Client: The target is a Tyr recombinase domain-containing protein from Verrucomicrobiota.

Target sequence: MSLSAYDEGGRRKYLSLAEGKRFIERSCVLPLREQLFCKLLYFSGCRISEALSLTLNDIDFEENYLRVRTLKQRSKATVRRIPVPQELAKKLEENATDDGKLWNFSRTTAWREVKLVMLVSEIYGPQASPKGLRHGFGVRCALAGIPVTQIQDWMGHSSVETTAIYLDVRDGEERELMSRTWNFIEK

Starting minibinder: MDKDELREELEAAKAAAKAFFKELQKIMKDKDGSEKDKRKLYKAVWKPFTKFLRVIEPIEFKDD

Predicted structure:
């Protein structure tokens, strides 16, 4: 069996650009802390368990990035850095508790918070999940022209083949992509 | 109720749900609104939503 951005029925495993936009816009149906959790998943592409493990100490507010522990074993041998929007980092800081925790809900509750926003956003099917958000992040990065090795790093994939599935979604706009290399030539 | 009537009822229910969520978004987005009232409204939506999920999505959480 090969890795794919589509299931055996040809359905997307990832949120489309339009679905992702609705997810962000309609996350406002949640109270602020719950809303910030959903936005964190959207902007970082990290796994739901990784996001739940974050505390204030895992955020660099000078450079606006998350330090996310990639689950390898109990050793925590790998930490990856994921840039996030400054406004998201600022709101996370403003809404942390005095003990530095970001969240006060269980994994089951967090999953259901995501599902509520999916329902409100009219997102149905296999992509309507935290994994669909994470795949959607990978697809957005690929569509933005981010190098596959950088996407791999941000997502914590051990194999580039896992990350490469997002490249299959890109439009064949070869000329536009190539033209970006011409920008280094004097006007 | 025949199939055509059932389909019309379902479309009406879908429209009502969309209208409800649109109003919910409007209330929750209001920056001048009471956070206490927003939390109360959220809890009122949350309870039936979780019952609905248990019926249609008996999911084990295979999150990586």
């Amino acid at each position: 069996m090969s890795l794919s951005a589509y299931d055996e029925g040809g359905r997307r495993k990832y949120l489309s650009l339009a679905e992702g936009k609705r997810f962000i816009e309609r996350s406002c149906v949640l109270p602020l802390r719950e809303q910030l959790f959903c936005k964190l998943l959207y902007f970082s592409g990290c796994r739901i368990s990784e996001a739940l493990s974050l505390t204030l100490n895992d955020i660099d507010f000078e450079e606006n990035y998350l330090r996310v522990r990639t689950l390898k074993q109990r050793s925590k041998a790998t930490v990856r850095r994921i840039p996030v929007p400054q406004e998201l980092a600022k709101k996370l800081e403003e809404n942390a508790t005095d003990d530095g925790k970001l969240w006060n809900f269980s994994r089951t509750t967090a999953w259901r918070e995501v599902k509520l926003v999916m329902l409100v956003s009219e997102i149905y099917g296999p992509q309507a999940s935290p994994k669909g958000l994470r795949h959607g992040f990978g697809v957005r990065c690929a569509l933005a022209g981010i190098p596959v090795t950088q996407i791999q790093d941000w997502m914590g994939h051990s194999s580039v083949e896992t990350t490469a599935i997002y490249l299959d979604v890109r439009d064949g706009e070869e000329r536009e992509l190539m033209s970006r290399t011409w920008n280094f030539i004097e006007k | 109720m025949d199939k055509d009537e059932l389909r019309e009822e379902l479309e009406a229910a879908k429209a009502a749900a969309k209208a409800f969520f649109k109003e919910l978004q409007k209330i929750m987005k209001d920056k001048d609104g009471s956070e206490k009232d927003k939390r109360k409204l959220y809890k009122a939506v949350w309870k039936p939503f979780t019952k609905f999920l248990r019926v249609i999505e008996p999911i084990e959480f295979k999150d990586d």

Consultant: All structures and binding effects here are a model's predictions, presumably reasonable but not measured.

Client: Take binder mutations F to W at position 49 and F to L at position 61. F49 lies against the target's K115, L116 and L119, and F61 against its T108 and W111.

Consultant: The variant ranks worse. W49 keeps those neighbors and hydrogen-bonds to the target's R112 backbone, while L61 trades its packing for a backbone hydrogen bond to R107. Tryptophan may be too bulky here, but the effects are not separated.

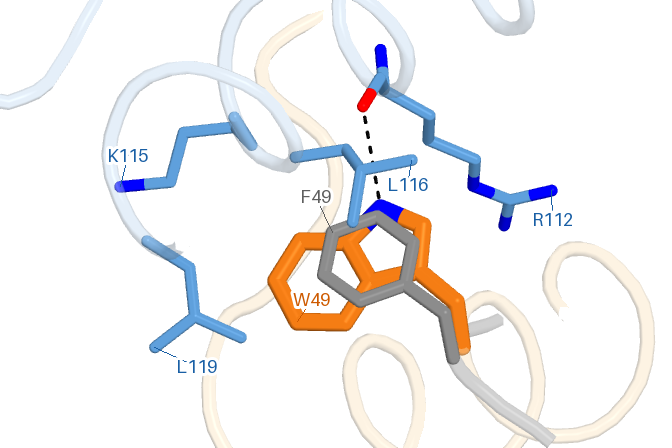
F49W beside target R112, K115, L116 and L119, with the old side chain gray, the new one orange and target residues blue. Each close-up shows one of several predicted models, with close polar atoms joined by dashes; the discussion ignores those that don't recur across predictions.

Client: What about R to F at position 54 and D to E at position 63? R54 sits near the target's like-charged R112, and D63 hydrogen-bonds to its I48 and S49 backbone.

Consultant: Predicted binding is reduced. F54 meets target W111 and K115, and E63 bonds to S49 and pairs with R107. However, the binder shifts and its first helix loses contacts, which may outweigh those gains.

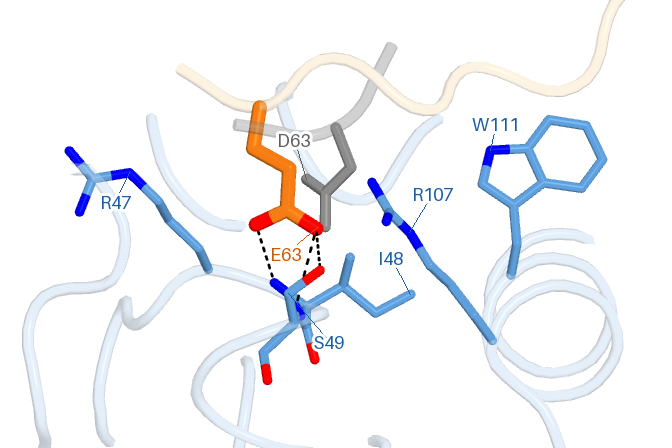
D63E near target I48, S49 and R107.

Client: And F to Y at position 21 with L to F at position 53? F21 touches the target's L119 and V120, and L53 its R112.

Consultant: This ranks better and becomes the working design. The binder repositions, with Y21 against target R26, V29 and V120, and F53 across R112, K115 and L116. The rings plausibly cover more nonpolar surface, including the stems of those basic side chains.

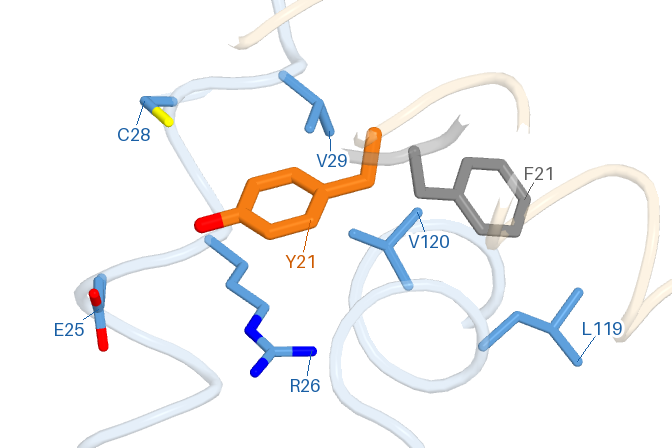
F21Y among target R26, V29, L119 and V120.

Client: Consider F to D at position 20 and L to F at position 24. F20 contacts the target's V29, L116 and V120, and L24 its C28 and V29.

Consultant: Predicted binding is essentially unchanged, so the working design stays. D20 has no lasting contact, and F24 keeps leucine's partners. New contacts elsewhere, including a salt bridge from binder K18 to target E122, may offset the lost packing.

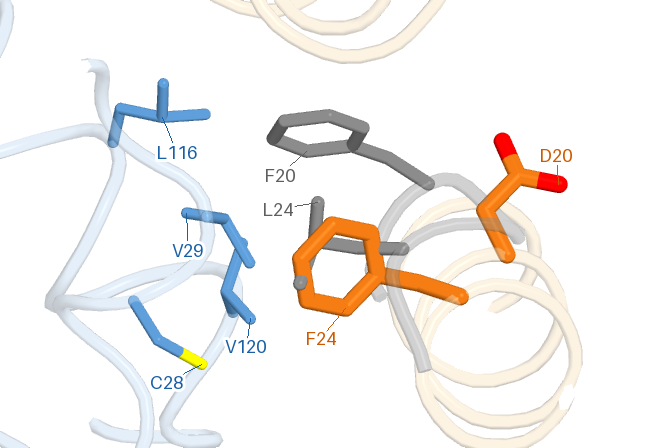
L24F and F20D beside target C28, V29, L116 and V120.

Client: How about Y to P at position 21 and F to Y at position 61? Y21 rests on the target's R26, V29 and V120, and F61 now on its R107 and W111.

Consultant: The variant ranks far worse, with no reliable placement on the target. Proline removes the ring and probably disrupts the first helix, though Y61 could contribute.

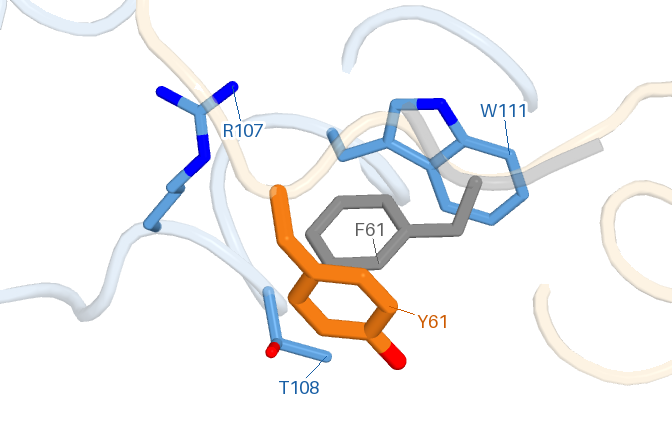
F61Y, overlaid on the earlier pose, near target R107, T108 and W111.

Client: Suppose we change A to Q at position 17 and R to M at position 39. A17 nestles against the target's L119 and V120, while R39 touches its P31 and pairs with E34.

Consultant: The predicted effect is strongly negative, and the binding arrangement becomes uncertain. Glutamine may crowd a tight nonpolar spot, and methionine cannot form the salt bridge.

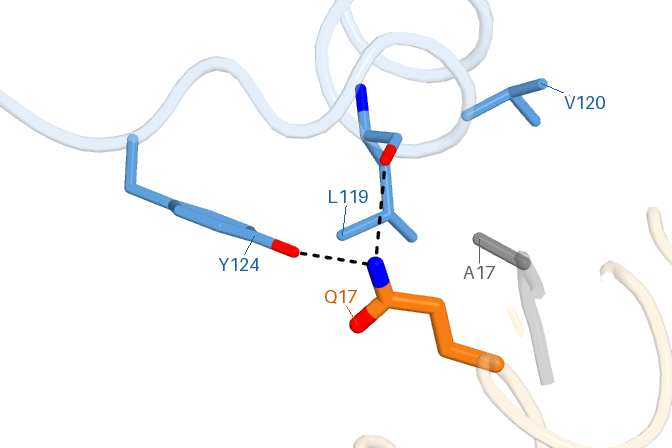
A17Q beside target L119, V120 and Y124.

Client: What of K to M at position 38 and Y to K at position 42? K38 hydrogen-bonds to the target's C28 and L30 backbone, and Y42 lies on its L30, P31 and L116.

Consultant: The modelled interaction gets much weaker. Neither new residue holds a contact. Methionine lacks lysine's hydrogen-bond donor, and lysine is likely a poor replacement for a ring on this nonpolar patch.

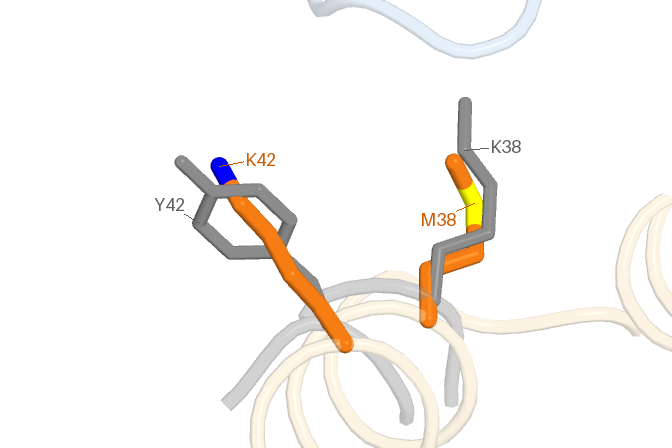
Y42K and K38M, with the old binder overlaid on the new pose and no target residue close enough to draw.

Client: Take K to P at position 38 and D to F at position 64. K38 makes those backbone bonds, while D64 touches the target's R47, bonds to its I48 and S49 backbone and pairs with R107.

Consultant: This is predicted to diminish binding greatly, and no dependable pose emerges. Both side chains lose their polar groups, and proline may also distort the second helix.

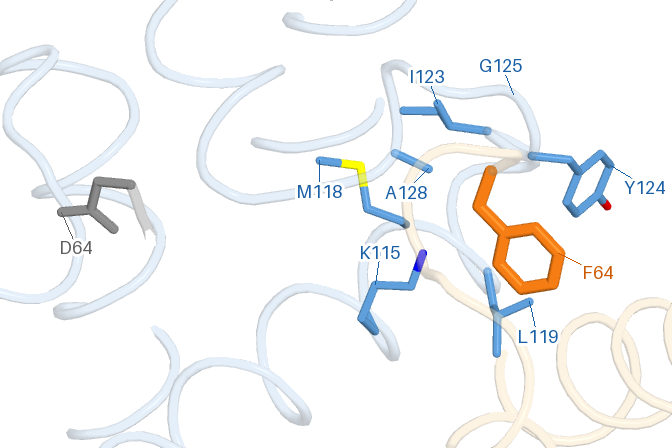
D64F, overlaid on the earlier pose, near target K115, M118, L119 and Y124.

Client: And Y to F at position 42 with F to R at position 53? Y42 covers the target's L30, P31 and L116, and F53 its R112, K115 and L116.

Consultant: It ranks far worse, and the model cannot place it with confidence. Arginine between the target's R112 and K115 would probably be repelled, though losing the tyrosine hydroxyl may matter too.

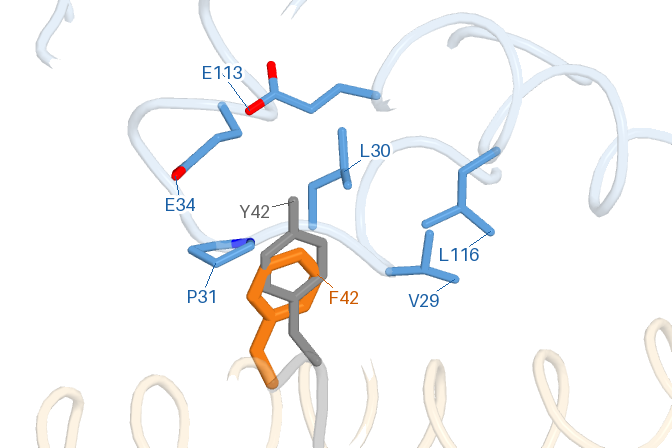
Y42F near target L30, P31, E113 and L116.

Client: What does K to E at position 14 do? K14 leans on the target's Y124.

Consultant: Predicted binding is sharply reduced. E14 still touches Y124, but binder K38 loses its bond to target C28, and binder F52 leaves L119. The charge reversal seems unwelcome, although the local contacts do not show why.

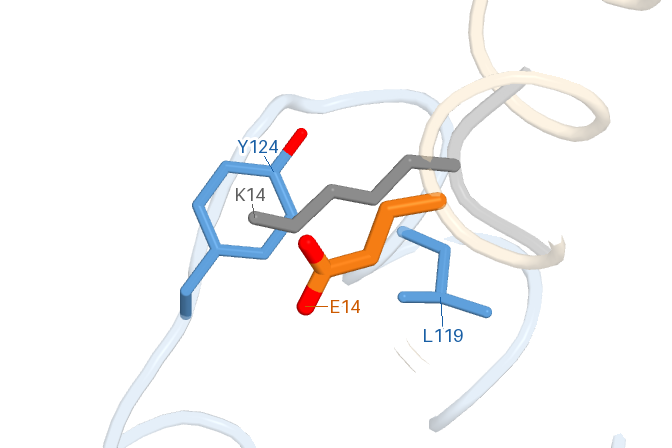
K14E beside target L119 and Y124.

Client: How about W to S at position 46 and F to D at position 53? W46 spans the target's R112, E113 and L116, and F53 its R112, K115 and L116.

Consultant: The modelled interaction gets far weaker, with no trustworthy pose. Two large rings give way to small polar groups, presumably hollowing out the interface despite aspartate's complementary charge.

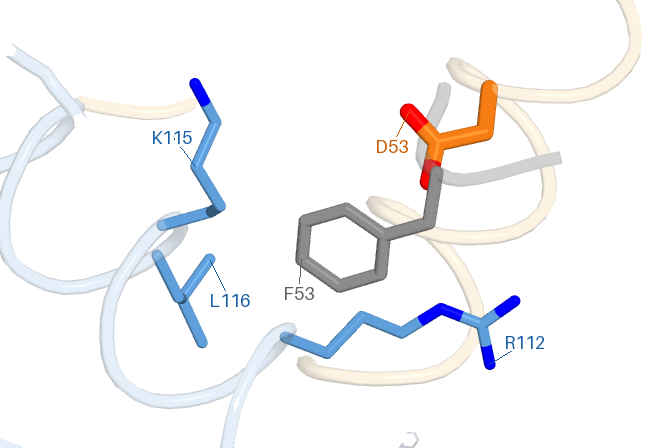
F53D beside target R112, K115 and L116.

Client: Consider F to M at position 49. F49 currently sits on the target's L116 and L119.

Consultant: This is predicted to boost binding and is carried forward. M49 keeps both partners, while binder Y42 gains a hydrogen bond to target E113 and binder F53 reaches W111. Flexible methionine may let the helix settle better than a rigid ring does, consistent with the earlier tryptophan variant.

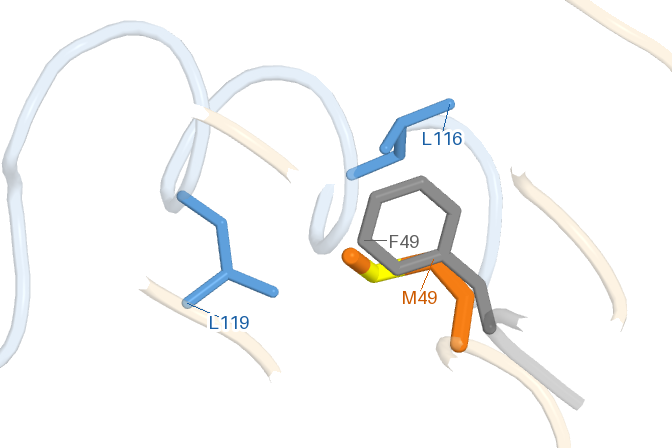
F49M against target L116 and L119.

Client: And T to N at position 50 with F to G at position 61? T50 has no consistent contact, and F61 now touches the target's T108 and W111.

Consultant: The predicted effect is positive, and both join the working design. N50 lies against target R112 and hydrogen-bonds to it, while G61 only grazes W111. The new bond may help, as may a more flexible tail, but neither mutation is isolated.

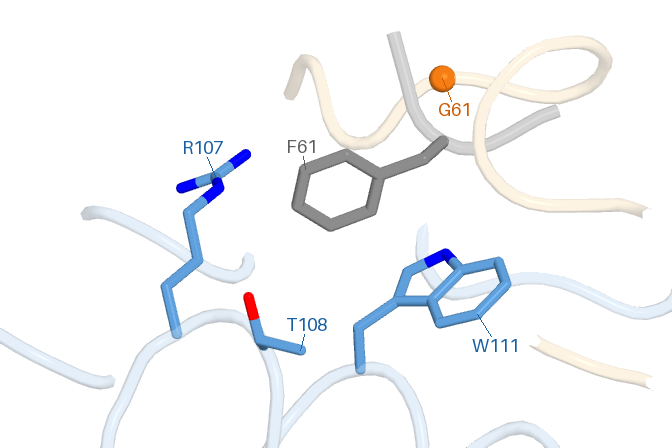
F61G near target R107, T108 and W111.

Client: What about E to S at position 57 and E to L at position 60? E57 touches the target's W111 and pairs with its R112, and E60 pairs with its K115.

Consultant: The variant ranks far worse, and its position on the target is unresolved. Removing both salt bridges from this basic stretch is the likely cause.

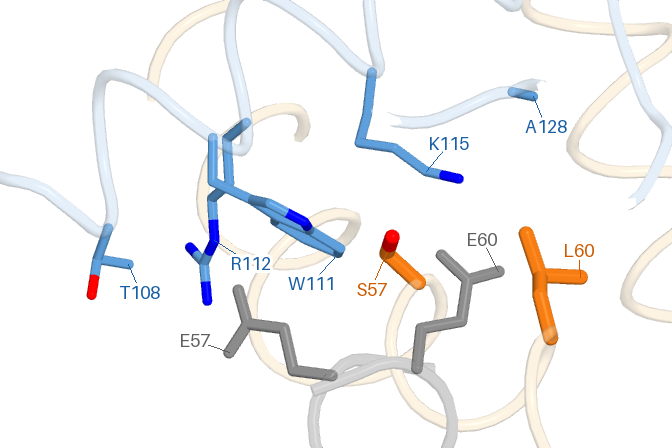
E60L and E57S, overlaid on the earlier pose, near target W111, R112 and K115.

Client: Take K to A at position 62 and D to E at position 64. K62's backbone hydrogen-bonds to the target's R107, and D64 now touches only its R47.

Consultant: Predicted binding is about the same, so neither is kept. A62 just brushes target R107, while the longer E64 reaches R47, K72 and K131. Gain and loss may cancel, or these tail contacts may matter little.

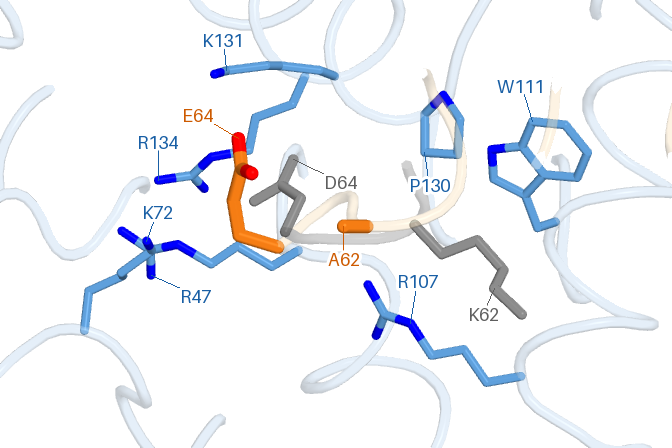
D64E and K62A near target R47, K72, R107 and K131.

Client: Which design comes out best, and what does this target want?

Consultant: The best carries F21Y, F49M, T50N, L53F and F61G. It ranks far better than the start, with a confidently predicted interface.

Final sequence: MDKDELREELEAAKAAAKAFYKELQKIMKDKDGSEKDKRKLYKAVWKPMNKFFRVIEPIEGKDD

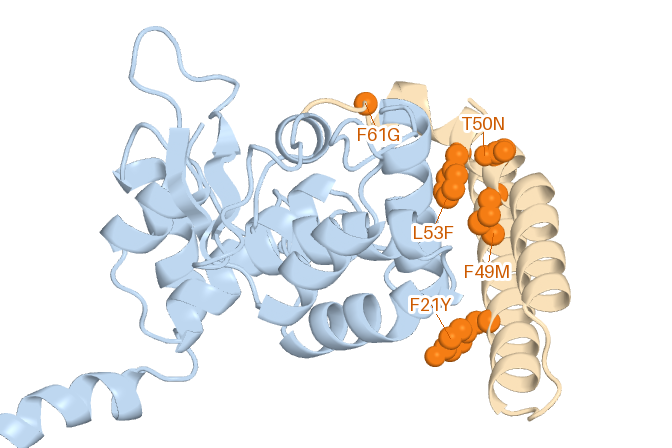
The final complex, with the target pale blue, the binder pale orange and side chains that differ from the start as orange spheres.

The predictions favor nonpolar coverage of the target's V29, L30, P31, L116, L119 and V120. The binder supplies this with small A17, aromatic Y21, Y42 and W46, and flexible M49. Along the target's W111, R112 and K115, they favor aromatic F53, hydrogen-bonding N50 and acidic E57 and E60. Lysine is preferred to glutamate at binder position 14, while position 61 needs no ring.

The predictions argue against helix prolines, added bulk at binder positions 17 and 49, charge at 42 or 53, and stripping the polar groups from K38, R39, E57 and E60. Only the mutations to E14 and M49 appear alone, so the other preferences are inferred from pairs.